The target is a DUF2591 domain-containing protein from Variovorax, and the sequence used may represent one domain of it. The binder is a nanobody (VHH).

Target sequence: MQIADLSTVALDYWVARAEGLSPVITHEGGEAACRVDSSVYSPSSDWSQGGPLVERHRIMVAWNADHWIAGANSPLDDPRDRIWSGRTALIAAMRAHVASAFGDEV

Starting nanobody sequence: QLQLVESGGGLVQAGGSMRLSCAASRNVDLSYMGWHRQAPGKQRELVAKIVLVYITYADSVKGRFTISRDNTKNTVYLQMNSLKVEDTAVYYCAAIEVNSTDKYWGQGTQVTVSS

Backbone model:
């Protein structure tokens, strides 16, 4: 699956994987959720969860004309030269983070 | 599929100036445009890059080289001033599309600085 197409629960799952966590997808009540240690894990939509990741990983986030973009930095020619877009700042940031760990696809 | 075409290279005397241009073959969102160079017997090295609005220069060229971009033409420029013999190299343009990890390279243009 292309990282540019990840959103919501699928994106949150791969963020947890990039963080070295053990996520699971549940369908309780017919609603999908990503969980870590039984708690809902939603860094792509919850600033209290996503904000610390943006800061810790020094993710660049900016508004670009009509959408959000994000990238991460490193000292060599690396994934931080690569920019990922999203409908929201957190979606773009979490896509950039997942891509820095796994490349274009998961 | 994305093609990059460099132009503007050639022979110049030390202390002189030269401007390189690189045009992308498609009008697409580019997250990265930049210049690298490779001197004979040396590894290819970054010279300057633009990632959206952020510009980075190699230490060896700071204050002498200026990178700029014309988004209406998907074109990047390298203005090289106060050229030195050690700036002699093949200069390559590079670009990355938004939402991609693939880096595309031009064919290169020779810059030769004579004393």
């Amino acid at each position: 699956m292309q990282i540019a197409d990840l959103s919501t629960v699928a994106l949150d799952y791969w963020v947890a994987r990039a963080e070295g966590l053990s996520p699971v997808i549940t369908h309780e009540g017919g609603e999908a959720a990503c969980r870590v240690d039984s708690s809902v894990y939603s860094p792509s939509s919850d600033w209290s969860q996503g904000g610390p990741l943006v800061e810790r990983h020094r993710i660049m986030v900016a508004w670009n004309a009509d959408h959000w973009i994000a990238g991460a930095n490193s000292p060599l020619d690396d994934p931080r030269d690569r920019i990922w877009s999203g409908r929201t700042a957190l979606i773009a940031a979490m896509r950039a983070h997942v891509a820095s760990a796994f490349g274009d696809e998961v | 599929q994305l093609q990059l075409v460099e132009s503007g290279g050639g022979l110049v005397q030390a202390g002189g100036s030269m401007r390189l241009s690189c045009a992308a073959s498609r009008n697409v969102d580019l997250s990265y445009m930049g210049w690298h160079r490779q001197a004979p017997g040396k590894q290819r090295e970054l010279v300057a890059k633009i990632v959206l609005v952020y510009i980075t220069y190699a230490d060896s060229v700071k204050g002498r080289f200026t990178i700029s971009r014309d988004n209406t033409k998907n074109t990047v420029y390298l203005q090289m001033n106060s050229l030195k013999v050690e700036d002699t190299a093949v200069y390559y343009c590079a670009a990355i599309e938004v939402n991609s990890t693939d880096k595309y390279w031009g064919q290169g243009t020779q810059v030769t600085v004579s004393s």

The site comprises much of the target segment from Asp77 to Ser85, the strand residues Met60, Asn64, His67 and Ile69, the helical Ala4, and the loop residues Gly103 and Asp104. Numbering is sequential along each chain and follows no antibody scheme. All structures and outcomes described here are model predictions, and none has been tested experimentally. Each trial is compared with the parent sequence, the best design up to that point.

## Trial 1: L52I

The CDR2 mutation L52I is computed to be favorable and enters the parent sequence. Leucine and isoleucine both pack against target Ile69 and Ile83, so the contacts alone do not explain the gain. The β-branched side chain may fit this hydrophobic patch better.

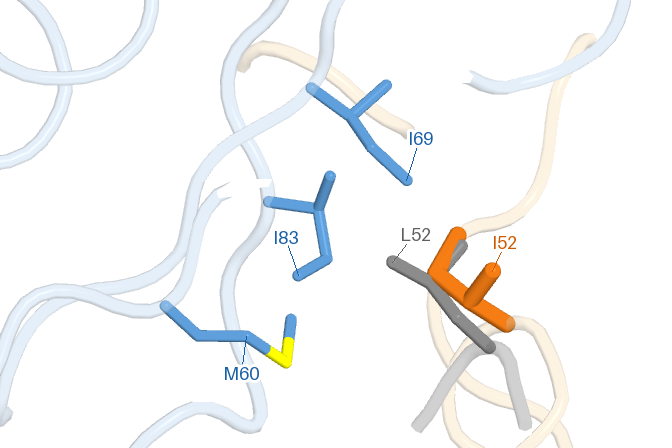
L52I beside target Met60, Ile69 and Ile83, with the old side chain in gray, the new one in orange and target residues in blue. Throughout, dashed lines are the polar contacts of just the one model drawn; the text goes by what most predictions agree on, which may be fewer bonds.

## Trial 2: Y54M and I96W

Together, Y54M in CDR2 and I96W in CDR3 are computed to be unfavorable, and neither is kept. Met54 retains the contact with target Met60 and adds Asn73, while Trp96 lies against target Asp81 and Arg82 as isoleucine did. The binder shifts, gaining hydrogen bonds to target Asn73 and Ser74 but losing, among other contacts, a salt bridge from its Lys49 to target Asp78. The bulk of tryptophan may drive the shift, although its effect is not isolated.

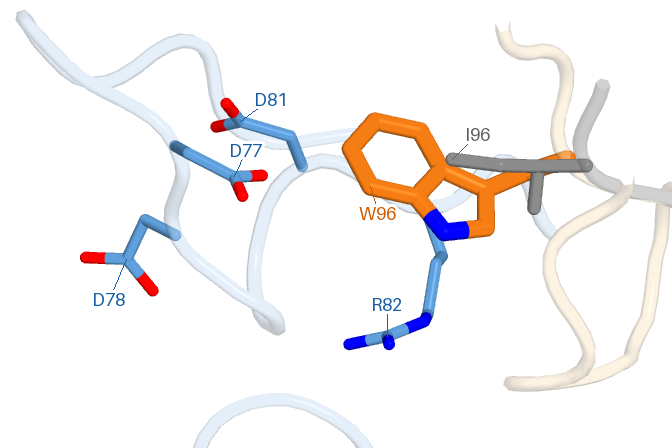
I96W beside target Asp77, Asp78, Asp81 and Arg82.

## Trial 3: I52M and N99L

Pairing I52M with N99L is computed to be strongly unfavorable, so the parent sequence stands. In the parent, CDR3 Asn99 packs against target Ala4 and Trp84, pairs its backbone with that of Ile83, and hydrogen bonds to Ser85. The variant cannot be placed reliably on the target. Leucine lacks the polar amide, and flexible Met52 may suit target Ile69 and Ile83 less well, so either mutation could contribute.

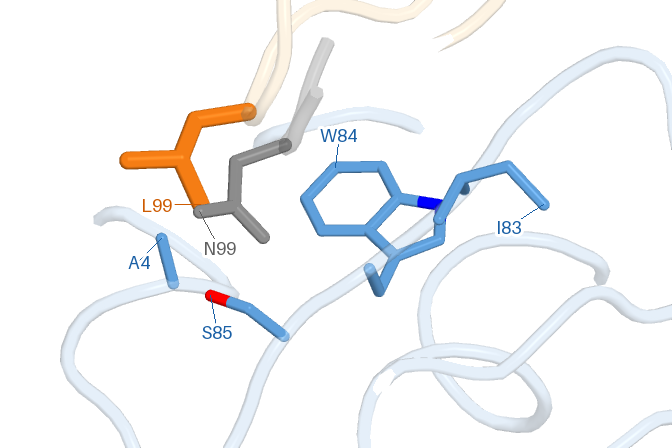
N99L overlaid on the parent pose, with target Ala4, Ile83, Trp84 and Ser85.

## Trial 4: Y32R and N99V

Y32R with N99V is computed to be strongly unfavorable and is discarded. No dependable binding pose emerges. In CDR1, Tyr32 had rested against target Asp81, and any attraction between arginine and that carboxylate is evidently insufficient to compensate. At binder position 99, valine offers no side-chain hydrogen bonds to target Ser85.

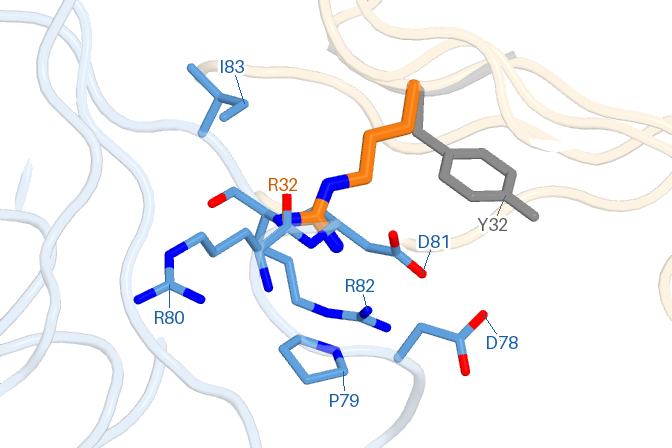
Y32R overlaid on the parent pose, with target residues Asp78 through Ile83.

## Trial 5: S31G and Y54W

The combination of S31G and Y54W is computed to be about neutral and is not adopted. Glycine gives up most of the contact that CDR1 Ser31 made with target Ile83, while Trp54 reaches target Asn73 as well as Met60. The pose shifts, so that binder Asp29 hydrogen bonds to target Asn64 and His67, and binder Thr101 loses its backbone hydrogen bond to target Asp104. The gains and losses may cancel.

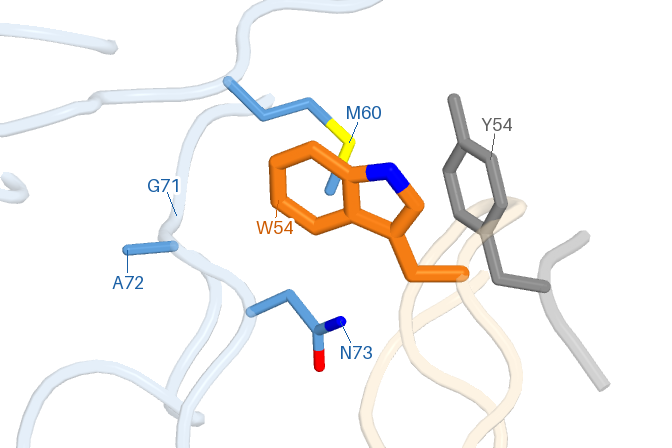
Y54W beside target Met60, Gly71, Ala72 and Asn73.

## Trial 6: N99W and T101N

N99W and T101N, both in CDR3, are computed to be strongly unfavorable as a pair and are dropped. In the parent, Thr101 packs against target Arg82, Gly103 and Asp104, with backbone hydrogen bonds to Arg82 and Asp104 and a side-chain bond to Asp104. The variant's placement is uncertain. Tryptophan may be too large for the space beside target Ala4 and Trp84, and the cost of Asn101 cannot be separated from it.

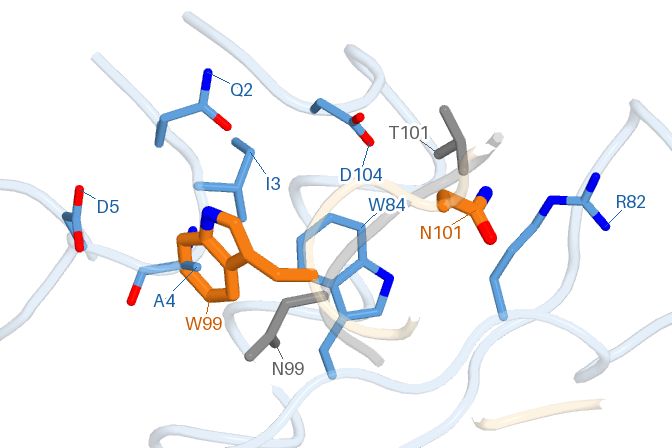
T101N and N99W overlaid on the parent pose, with target residues including Ala4, Arg82, Trp84 and Asp104.

## Trial 7: Y54I and T101I

For Y54I with T101I, the computed effect is roughly neutral, leaving the parent sequence unchanged. Ile54 still contacts target Met60. Ile101 loses the hydrogen bonds to target Asp104 but keeps the backbone bond to Arg82 and packs against Trp84, Gly103 and Asp104. The threonine hydroxyl therefore appears dispensable, perhaps because another β-branched residue can compensate through packing.

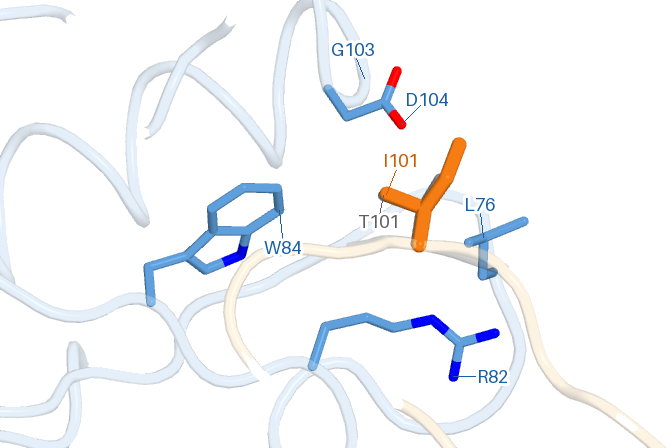
T101I beside target Leu76, Arg82, Trp84, Gly103 and Asp104.

## Trial 8: V98L and K103R

The CDR3 mutations V98L and K103R are computed to be favorable, and both are carried forward. Val98 only grazed target Ile83 and Ser85, whereas the longer leucine packs against Ile83. Lys103 formed a salt bridge with target Asp77, and arginine instead pairs with Asp81, despite lying near the positive charge of target Arg82. Fuller packing, the new ion pair or both could account for the gain.

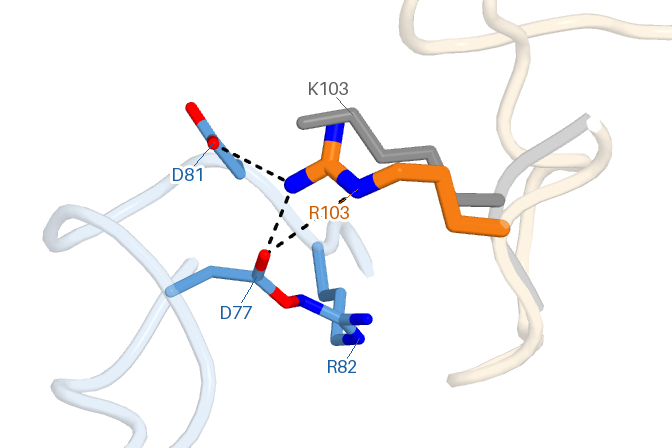
K103R beside target Asp77, Asp81 and Arg82.

## Trial 9: R103A

R103A alone is computed to be unfavorable, so arginine stays. Alanine loses the salt bridge to target Asp81 and makes no consistent contact of its own. This suggests that the ion pair is worth more than relief from any repulsion by target Arg82.

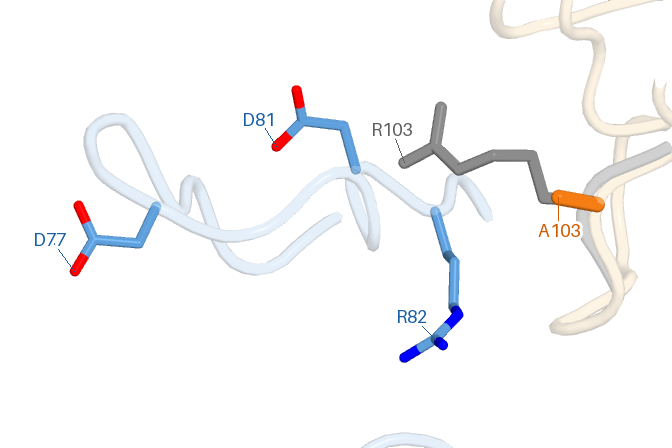
R103A beside target Asp77, Asp81 and Arg82.

## Trial 10: N99L

As a single mutation, N99L is computed to be strongly unfavorable and is rejected. The model no longer settles on a binding pose. Leucine is close to asparagine in size, which points to the loss of hydrogen bonding with target Ser85 as the likely cause. This mutation could by itself account for the result of trial 3.

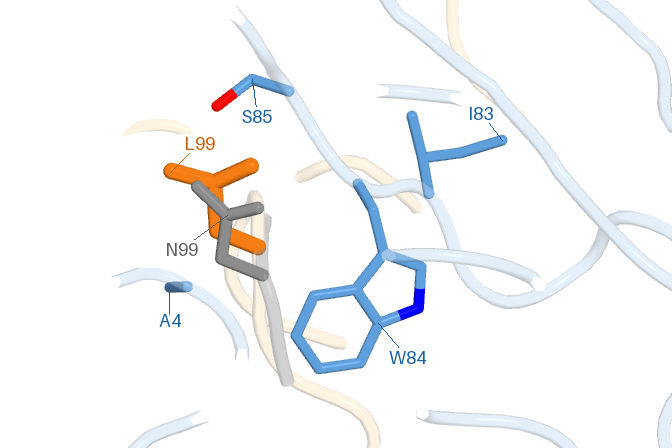
N99L superimposed on the parent pose, near target Ala4, Ile83, Trp84 and Ser85.

## Trial 11: L98I and N99H

L98I combined with N99H is computed to be strongly unfavorable, and the parent sequence is retained. The variant's contacts are too uncertain to interpret. Histidine can form hydrogen bonds, but its ring may not reproduce the geometry of the amide at target Ser85. Branching nearer the backbone at binder position 98 could also impair packing against target Ile83.

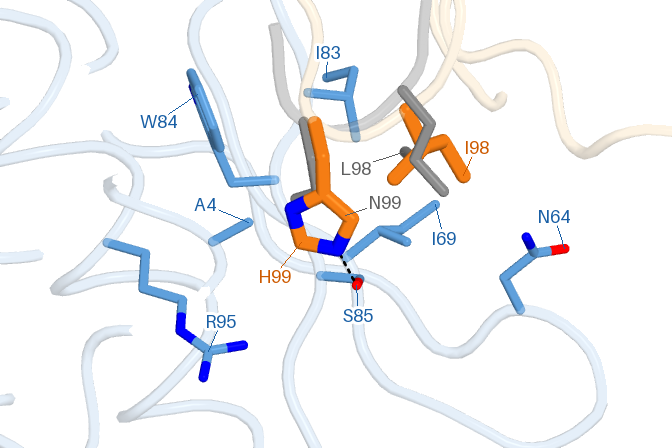
N99H and L98I with target residues including Ala4, Ile69, Ile83, Trp84 and Ser85.

## Trial 12: S31V and N99G

The S31V and N99G variant is computed to be strongly unfavorable and is set aside. It has no well-defined position on the target. Valine adds bulk where binder Ser31 met target Ile83, while glycine removes the side chain that engaged target Ala4, Trp84 and Ser85. This trial does not distinguish the two effects.

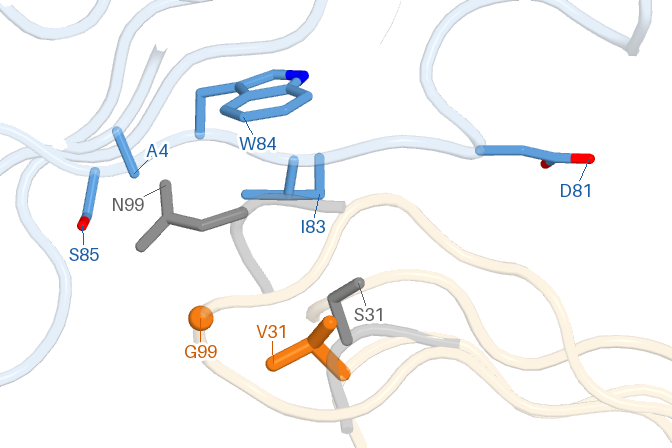
N99G and S31V overlaid on the parent pose, with target Ala4, Asp81, Ile83, Trp84 and Ser85.

## Trial 13: T101K and R103N

Introducing T101K and R103N is computed to be strongly unfavorable, and neither is retained. No reliable complex is predicted. Neutral Asn103 cannot preserve the salt bridge to target Asp81, and Lys101 would bring a long, positive side chain near target Arg82. Any attraction of the lysine to target Asp104 appears not to offset these changes.

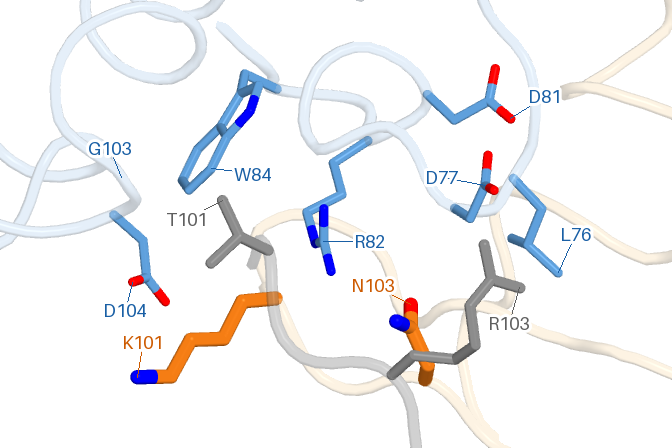
T101K and R103N with target residues including Asp77, Asp81, Arg82 and Asp104.

## Trial 14: L98F and S100G

L98F with S100G is computed to be strongly unfavorable, so the parent sequence remains. The binder's orientation becomes uncertain. Phenylalanine may be too bulky where Leu98 meets target Ile83. Binder Ser100 makes only marginal contact with the target, but glycine could loosen the CDR3 conformation that positions the neighboring Asn99 and Thr101.

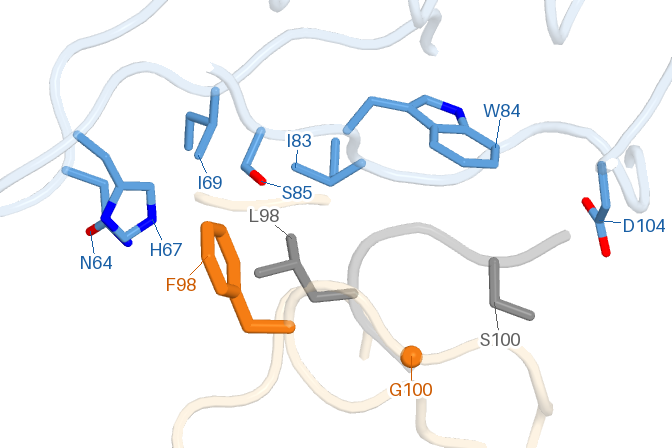
L98F and S100G with target residues including Ile69, Ile83, Trp84, Ser85 and Asp104.

## Trial 15: Y32F and I52L

Y32F and I52L are jointly computed to be strongly unfavorable and are not kept. Phe32 still lies against target Asp81, while Leu52 keeps target Ile69 but loses Ile83. The direction agrees with the preference for isoleucine in trial 1. These modest contact changes do not fully explain the size of the penalty, and loss of the tyrosine hydroxyl may contribute.

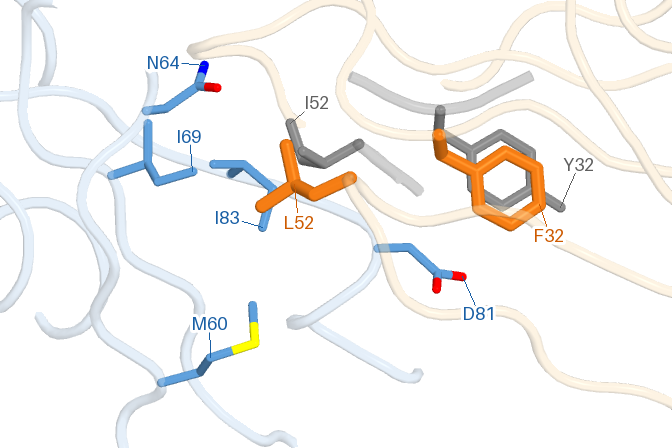
I52L and Y32F beside target Met60, Asn64, Ile69, Asp81 and Ile83.

## Trial 16: N99G

On its own, N99G is computed to be strongly unfavorable, and Asn99 is retained. The variant yields no trustworthy pose. Because glycine cannot cause crowding, the likely costs are lost packing, lost hydrogen bonds to target Ser85 and a more flexible loop. S31V is thus not needed to explain trial 12.

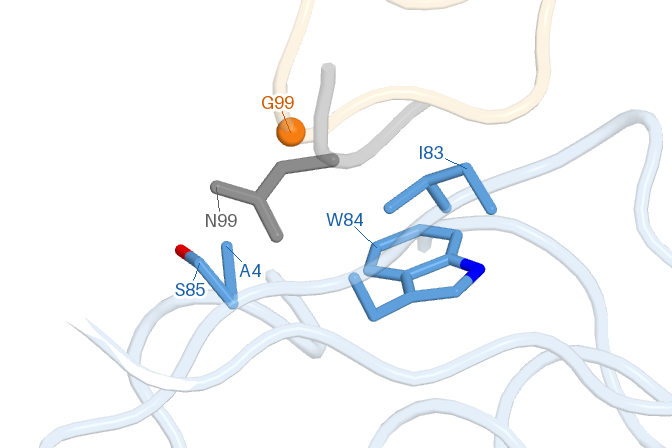
N99G overlaid on the parent pose, with target Ala4, Ile83, Trp84 and Ser85.

## Trial 17: Y54W and D102Y

Y54W together with D102Y is computed to be favorable, and both join the parent sequence. Tyr54 has no persistent target contact in this background, and tryptophan only brushes target Met60. In CDR3, Asp102 placed a negative charge near target Asp104, which the neutral tyrosine touches only lightly. Relief of repulsion is a plausible explanation, although neither mutation is tested alone.

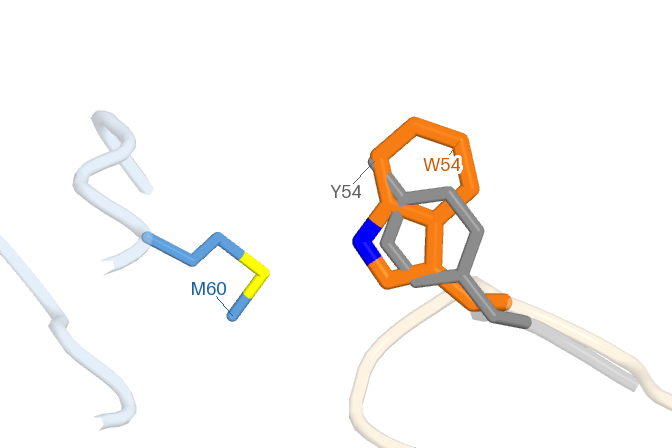
Y54W beside target Met60.

## Best design and target preferences

The best design is that of trial 17, which differs from the start by L52I, Y54W, V98L, D102Y and K103R. It is computed to be far more favorable than the starting nanobody, and its interface is predicted with moderate confidence.

Final nanobody sequence: QLQLVESGGGLVQAGGSMRLSCAASRNVDLSYMGWHRQAPGKQRELVAKIVIVWITYADSVKGRFTISRDNTKNTVYLQMNSLKVEDTAVYYCAAIELNSTYRYWGQGTQVTVSS

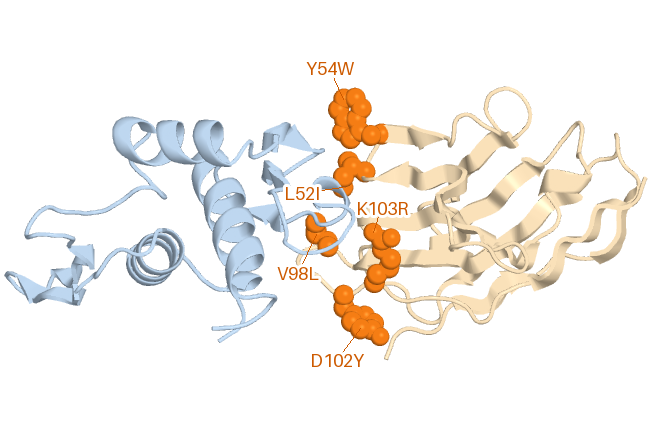
The whole final complex, with the target in pale blue, the binder in pale orange and side chains that differ from the start as orange spheres.

The predictions favor a binder whose CDR3 runs along target Asp81 to Ser85, with asparagine at position 99 to hydrogen bond to Ser85. Every variant that replaces it is strongly unfavorable, including the single mutations to leucine and glycine. Around target Ile83 and Ile69, medium-sized aliphatic side chains are preferred, namely binder Ile52 and probably Leu98, alongside Val51. Binder Tyr32 and Ile96 cover target Asp81, and position 101 accommodates threonine or, apparently, isoleucine.

Charge preferences are local. Target Asp77 and Asp81 are best met by positive side chains: in the final model, binder Arg103 pairs with both and Lys49 with Asp81. Near target Asp104, an uncharged residue at binder position 102 appears preferable to aspartate, while position 54 seems tolerant of several large hydrophobic residues. The predictions argue most clearly against replacing binder Asn99 or removing the charge at 103. On weaker evidence from paired mutations, they also disfavor bulky aromatics at 96 or 98, glycine at 100, lysine at 101 and replacement of Tyr32.